# Reshaping a minibinder against a DUF302 domain-containing protein

On this DUF302 domain-containing protein, the binder covers a surface of helices and neighboring loops, rich in charged side chains. The binder has 67 residues, forming two helices joined by a loop.

Target: MSTRQLAETRHEVVRWSIDTQSPFGEFQARYEAAVPAVDLDRMARLRAEHASWDIVLADATDSAPHGFLRFWSADVGDLMRLAGHRGSCATYLMGNHTIAERMYRHDPAVMLYAPLRTTIHEDRQGVTRFSLDQPSSRFAGFGDPDITSVGLELDRKVVNLLRVLDVPVPAALTASVSQD

Starting binder: SRAELRRMERELERRIRRITREQQRLLDDAEENGEEASPELEAEVERFRAQKMAIRKELRAVRRALQ

The predicted pose of the binder on its target:
């Protein structure tokens, strides 16, 4: 018999940390241009008007040319300079609410990891890195093959975002997200 | 002049955006055809990257002149 109200899940997660081969400021500008900020006022209007999901889908397609929007961001490096640290660091929530819905319909707990958490940071060697957990490795933890399938799609969308950002994508990474 | 440099900056930025949109269409087509890891796609991705890098080199020079 269960004596707890706690559900624990343990599973392996793969963290991607990719050398952008670009200075921090240049890469951050490219990232923020490719991943536009969500228009919160327009989202509020769509909700107030009780827009159909088809209208929400069309809006997302028009707003996210590379499949992702920025839902939140913070300049962590600026804050950490007060503690004497050097080096730049920005963190983001990036996602697409219409893709998230395809997981949410199976388990709303997916919103723990959707939108995706990403960082752009300078490492100790001054290399600008783009880092996130591999989406499929995170979403596989819910044990639902329909959720995992969307996670695999998100893996491919992240690889395509890296291509659009002109990040040389390691062959091992493109192989790992191949449908073959 | 500064005005001319600002116009050059905007034009270079527009060219990068146009190339990026073209690249996105190619990536969408590759996904539909299951060719997301093919050597042909990788060659096209590198071609787009090289084009944008050349434009960014010009853009950096224009921005330095604006400072």
């Amino acid at each position: 018999m269960s004596t707890r109200q706690l559900a624990e899940t343990r599973h392996e997660v793969v963290r991607w940390s990719i050398d952008t081969q670009s200075p921090f400021g240049e890469f951050q500008a490219r990232y923020e241009a490719a991943v536009p900020a969500v228009d919160l006022d327009r989202m509020a209007r769509l909700r107030a008007e009780h827009a159909s999901w088809d209208i929400v889908l069309a809006d997302a397609t028009d707003s996210a040319p590379h499949g992702f929007l920025r839902f939140w961001s913070a300049d962590v490096g600026d804050l950490m300079r007060l503690a004497g640290h050097r080096g730049s660091c920005a963190t983001y929530l990036m996602g697409n609410h219409t893709i998230a819905e395809r997981m949410y319909r199976h388990d709303p707990a997916v919103m723990l990891y959707a939108p995706l958490r990403t960082t752009i940071h300078e490492d100790r060697q001054g290399v600008t890195r783009f880092s996130l957990d591999q989406p499929s490795s995170r979403f596989a933890g819910f044990g639902d093959p329909d959720i995992t399938s969307v996670g695999l799609e998100l893996d491919r969308k992240v690889v395509n975002l890296l291509r659009v950002l002109d990040v040389p994508v390691p062959a091992a990474l493109t192989a790992s997200v191949s449908q073959d | 002049s500064r005005a001319e440099l600002r116009r050059m900056e905007r034009e270079l930025e527009r060219r990068i955006r146009r190339i990026t949109r073209e690249q996105q269409r190619l990536l969408d087509d590759a996904e539909e055809n299951g060719e997301e890891a093919s050597p042909e796609l990788e060659a096209e991705v590198e071609r787009f990257r090289a084009q944008k890098m050349a434009i960014r080199k010009e853009l950096r020079a224009v921005r330095r002149a604006l400072q």

Every structure and binding outcome here is computed, with nothing measured in a lab. Each design modifies the working design, the best so far, and is compared with it.

## R to E at position 6, T to N at 20, E to D at 32

On the binder's first helix, T20 grazes target H66 and V164, while R6 and E32 make no lasting contact. What do these mutations do together?

Prediction: Computed affinity increases, and all three carry forward. Binder N20 packs against target V164, and binder E31 gains a salt bridge to target R156 while escaping the like charge of target E153. Both changes may help, but no single mutation can be credited.

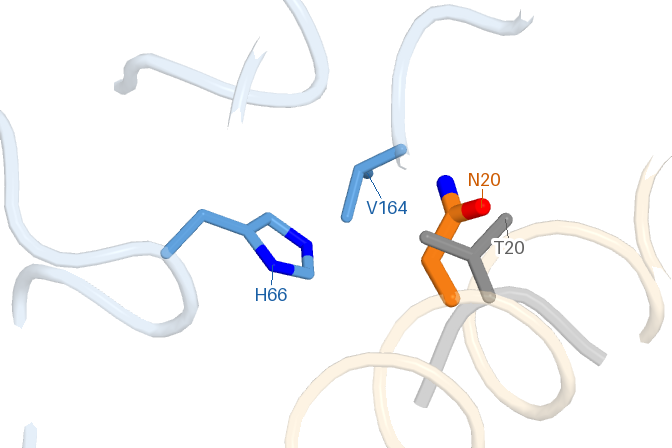
T to N at position 20, old side chain gray and new orange, with target H66 and V164 in blue. These views use one predicted model apiece and draw its polar contacts as dashes; the text follows the consensus of the predictions, so the two can differ.

## E to F at position 36

Loop residue E36 hydrogen-bonds through its backbone to target R163. How does an aromatic ring fare here?

Prediction: Modelled affinity rises, and F36 joins the working design. It nestles against target R156, V159, R163, T174, V177 and S178, while binder E31, F36 and A37 gain hydrogen bonds to the target's tail, Q179 and D180. The valines and arginine stems probably offer a nonpolar seat that suits a ring better than a carboxylate.

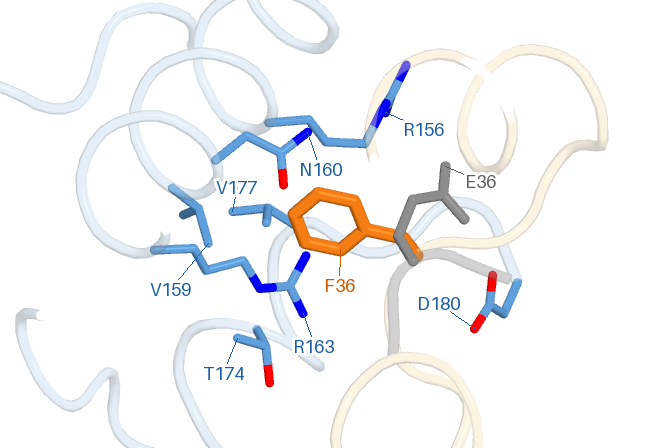
E to F at position 36, among target R156, V159, R163 and V177.

## F to H at position 36, A to Y at 37, K to E at 52

F36 occupies that seat, A37's backbone bonds to target D180, and second-helix K52 engages target D166 and V164. What if all three change?

Prediction: A large predicted loss, with no reliable binding pose. Placing an acid near target D166 is one plausible cause.

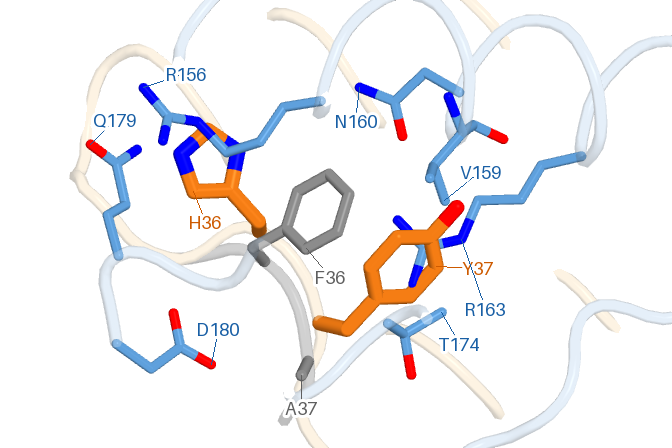
F to H at position 36 and A to Y at 37, overlaid on the earlier pose near target R163 and D180.

## R to S at position 49

Second-helix R49 hydrogen-bonds to the backbone of target D166. Does its length matter?

Prediction: Expected affinity holds about level, and the working design keeps arginine. Serine also bonds to target D166, which may compensate.

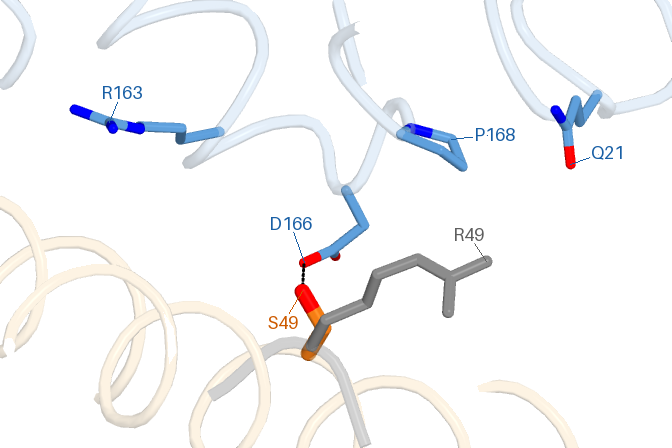
R to S at position 49, near target D166 and P168.

## S to R at position 38

The loop backbone at S38 bonds to target D180. What does a positive side chain bring?

Prediction: Little changes by the score, so serine stays. Binder residues 36 to 38 all lose their bonds to target D180, suggesting that these contribute little.

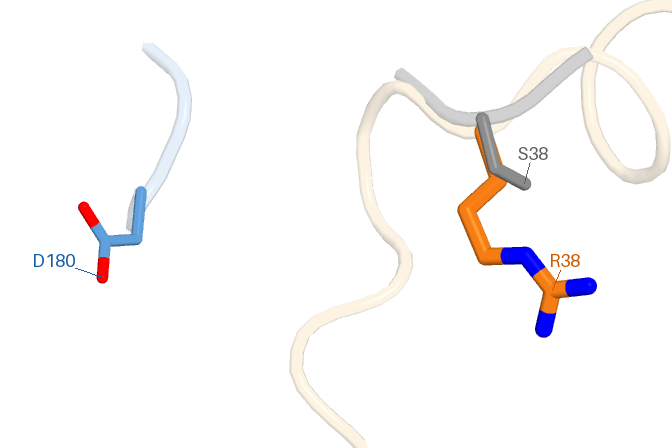
S to R at position 38, with target D180.

## E to N at position 31, A to Y at 37, K to R at 52

E31 and K52 form salt bridges to target R156 and D166 respectively, and A37 bonds to target D180. How does this combination compare?

Prediction: Computed affinity falls sharply, and the binder cannot be confidently placed. Losing the acid or crowding the loop could be responsible.

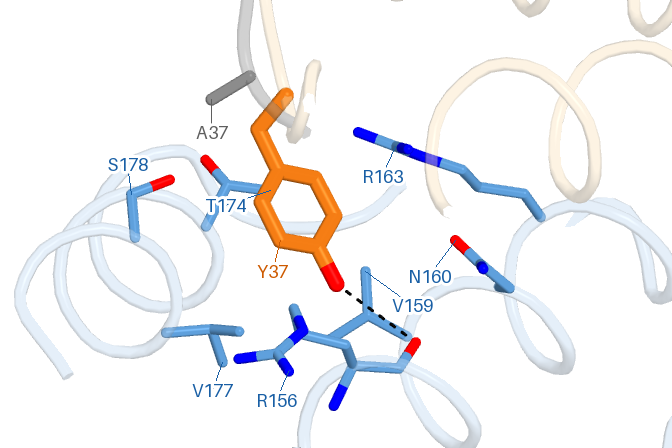
A to Y at position 37, with target R156, R163 and T174.

## N to H at position 20, A to Y at 37, R to H at 60

N20 touches target V164, A37 bonds to target D180, and second-helix R60 pairs with target E26. What happens with rings at all three?

Prediction: The design is far inferior by the score. Both histidines retain their partners and Y37 meets target T174 and A175, but binder Q24 leaves target H66. The bulky tyrosine may shift the binder, though it is never tested alone.

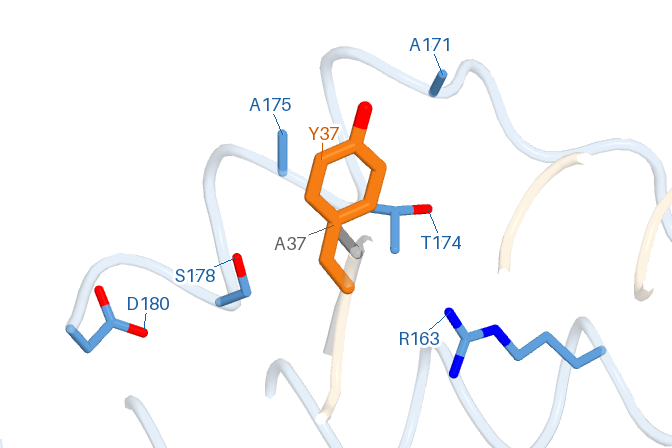
A to Y at position 37, near target T174 and A175.

## A to P at position 37

A37 reaches target D180 through its backbone. How does a more rigid residue behave?

Prediction: Modelled affinity decreases steeply. Proline touches target S178, while binder F36 loses target V159 and binder E31 loses target Q179. Proline restricts the backbone and may distort the loop that positions the ring.

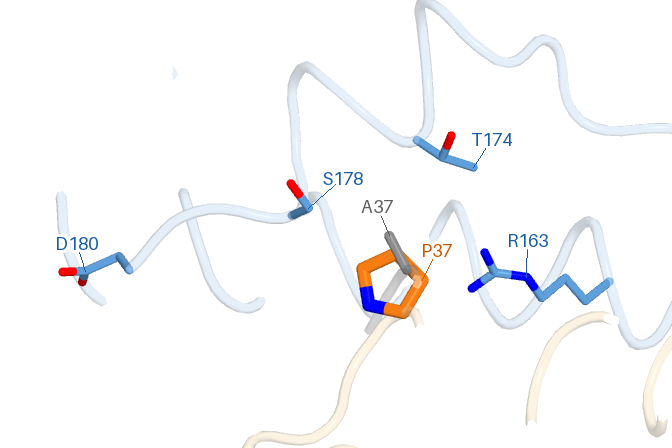
A to P at position 37, near target S178 and D180.

## Q to I at position 23

First-helix Q23 bonds to the backbone of target R163 and rests against target V164. Can a nonpolar residue serve?

Prediction: Expected affinity falls a long way, leaving no dependable pose. Isoleucine's side chain cannot hydrogen-bond, so glutamine's bond probably helps anchor the helix.

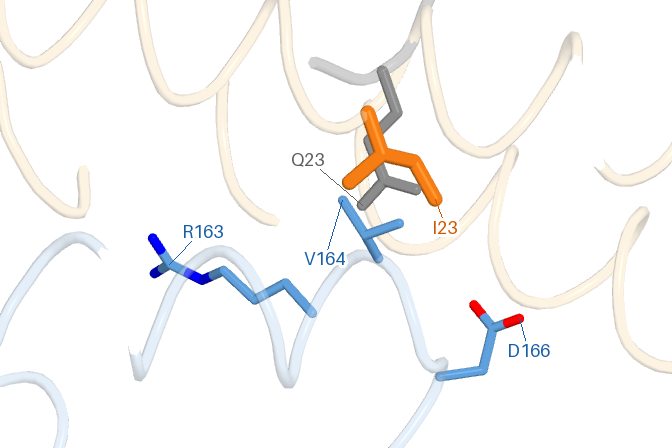
Q to I at position 23, overlaid on the earlier pose beside target R163 and V164.

## Q to V at position 24, E to R at 35, V to A at 45

First-helix Q24 bonds to target H66, loop residue E35 skims the target's tail, and second-helix V45 leans on target R163. What follows from replacing them?

Prediction: The predicted loss is large. V24 only brushes the target, and R35 and A45 make no stable contact. The shorter helix residues probably sacrifice useful bonding and packing.

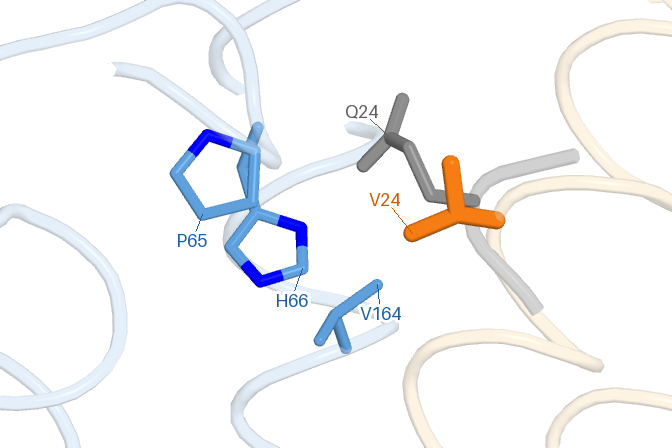
Q to V at position 24, near target P65, H66 and V164.

## R to H at position 21

First-helix R21 makes glancing contact with target H66. Does histidine make a difference?

Prediction: Computed affinity is essentially unchanged, and arginine remains. Histidine merely grazes target P65 and H66, consistent with a peripheral position.

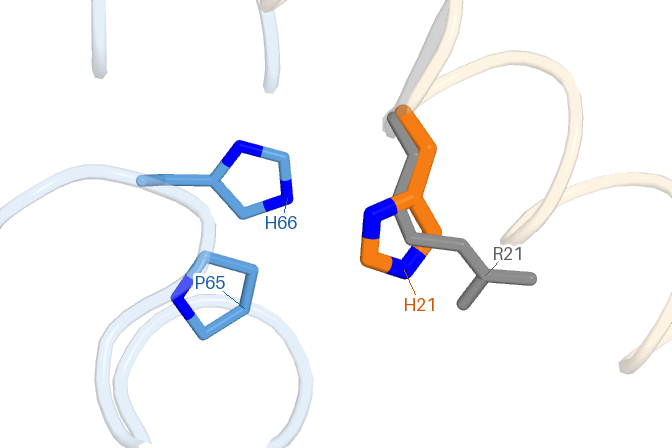
R to H at position 21, beside target P65 and H66.

## L to N at position 27

First-helix L27 lies against target N160 and R163. What about a polar residue of similar size?

Prediction: Modelled affinity decreases. Asparagine keeps only target N160, and several bonds to the target's tail disappear. Leucine probably covers the nonpolar stem of target R163 better.

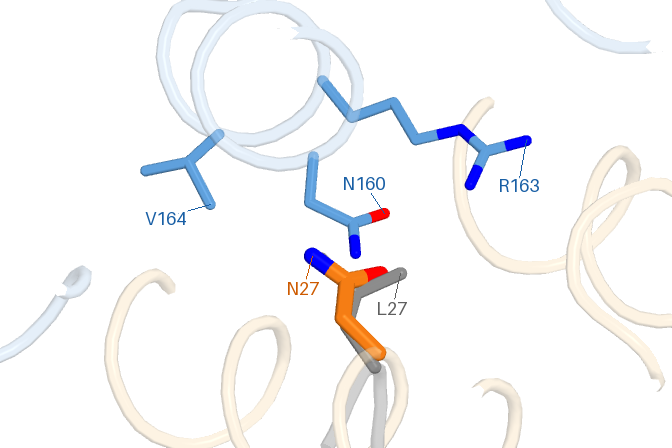
L to N at position 27, near target N160 and R163.

## E to D at position 31

E31 pairs with target R156 and hydrogen-bonds to target Q179. How does a shorter acid compare?

Prediction: The two are about equal by the score, so glutamate stays. Aspartate preserves the salt bridge and the backbone bond to target Q179, which apparently suffice.

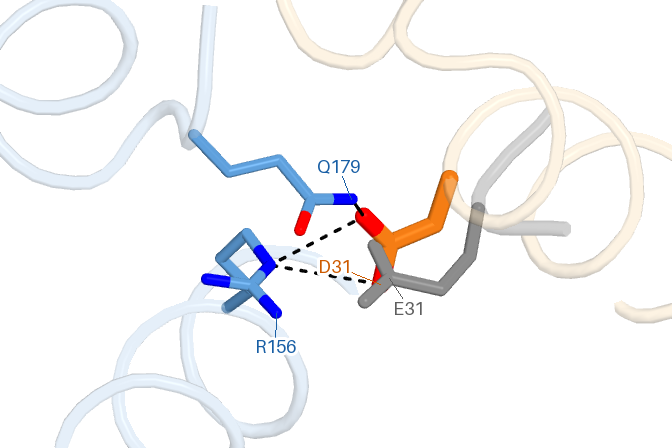
E to D at position 31, with target R156 and Q179.

## E to L at position 31

E31 also packs against target R156. Can leucine take over?

Prediction: A large predicted loss. L31 has no lasting partner, and binder N20, Q23 and Q24 lose contacts too. Alongside the aspartate result, this suggests that charge matters more than length.

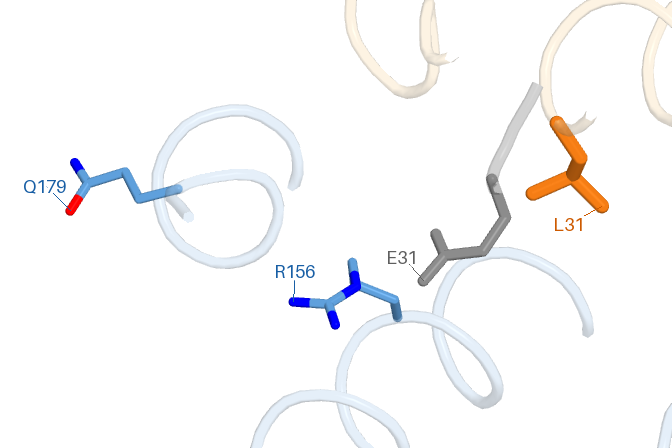
E to L at position 31, with target R156 and Q179.

## S to G at position 1, M to R at 8, R to K at 56

S1 and M8 lack steady contacts, while second-helix R56 pairs with target D166 and lies against target R30. What does this set do?

Prediction: Computed affinity falls substantially. K56 keeps the salt bridge but loses the packing, and first-helix contacts loosen. This design alone cannot separate the three effects.

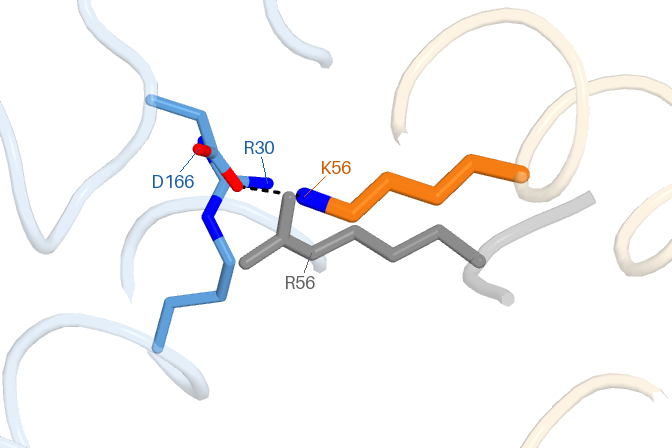
R to K at position 56, with target R30 and D166.

## N to Y at position 20, R to Q at 21, K to W at 52

N20 touches target V164, R21 grazes target H66, and K52 bonds to target D166 and the backbone of target V164. Is there room for more bulk?

Prediction: The design is greatly inferior by the score, and its placement is uncertain. Tryptophan cannot form lysine's salt bridge, and two large rings may crowd target V164.

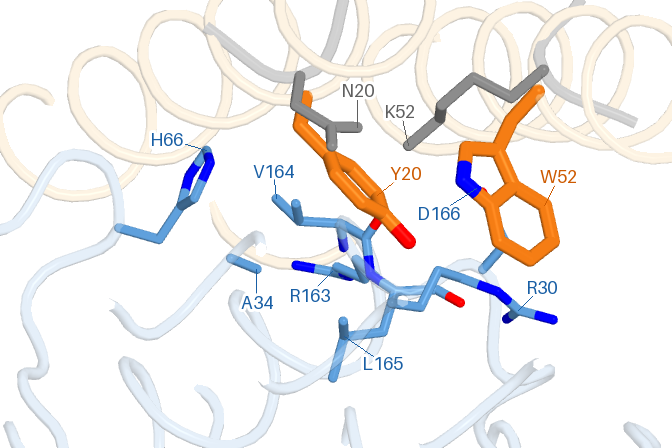
K to W at position 52 and N to Y at 20, overlaid on the earlier pose near target V164 and D166.

## R to K at position 56

R56 contacts both target D166 and the like-charged target R30. What does lysine do on its own?

Prediction: Expected affinity decreases sharply. The salt bridge survives, but packing against target R30 goes, as does first-helix packing against target V164 and H66. Arginine's flat guanidinium group may stack on another arginine in a way lysine cannot. This mutation could account for the earlier loss involving K56.

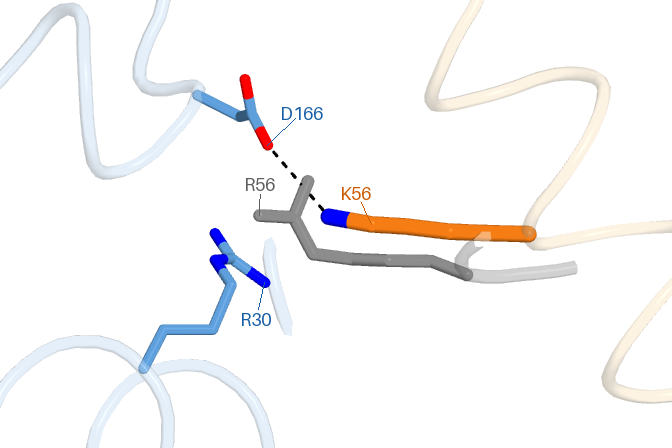
R to K at position 56, beside target R30 and D166.

## Q to L at position 23, L to E at 27, E to R at 35

Q23 and L27 both contact target R163, and E35 brushes the target's tail. What if their polarity and charge are rearranged?

Prediction: Modelled affinity falls heavily, and no trustworthy pose emerges. This fits the single mutations that removed the polar group at position 23 and added one at 27.

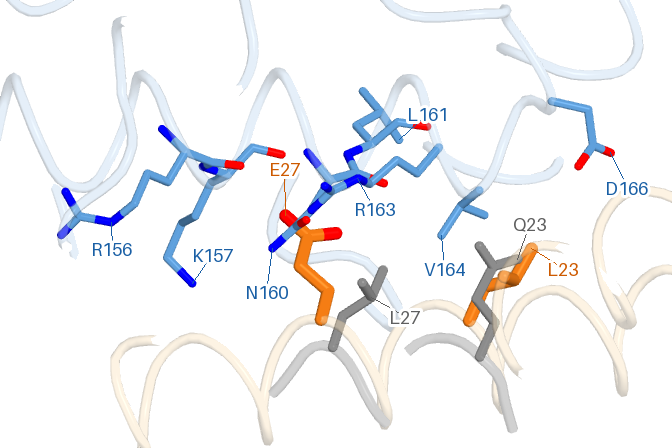
L to E at position 27 and Q to L at 23, overlaid on the earlier pose near target N160, R163 and V164.

## The final design

The best design combines R to E at position 6, T to N at 20, E to D at 32 and E to F at 36. Its predicted affinity is far above that of the starting binder.

Final binder: SRAELERMERELERRIRRINREQQRLLDDAEDNGEFASPELEAEVERFRAQKMAIRKELRAVRRALQ

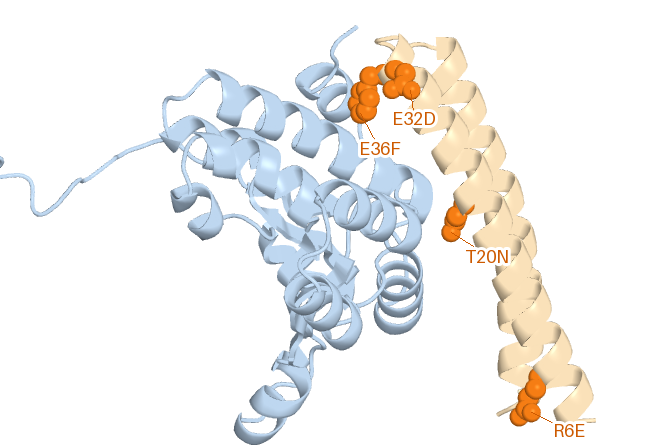
The final complex, target pale blue and binder pale orange, with mutated side chains as orange spheres.

## What this target wants

The predictions favor phenylalanine at binder position 36, seated among target V159, V177 and the nearby arginines, with a small alanine at 37. On the first helix, they favor a hydrogen-bonding glutamine at 23, a nonpolar leucine at 27 and an acid of either length at 31, facing target R156. On the second, they favor arginine specifically at 56. Binder Q24 and K52 also look worth keeping, although they change only in combinations.

Binder positions 21, 38 and 49 tolerate the replacements tried. The predictions argue against proline and probably tyrosine at 37, nonpolar residues at 23 or 31, polar ones at 27, and lysine at 56.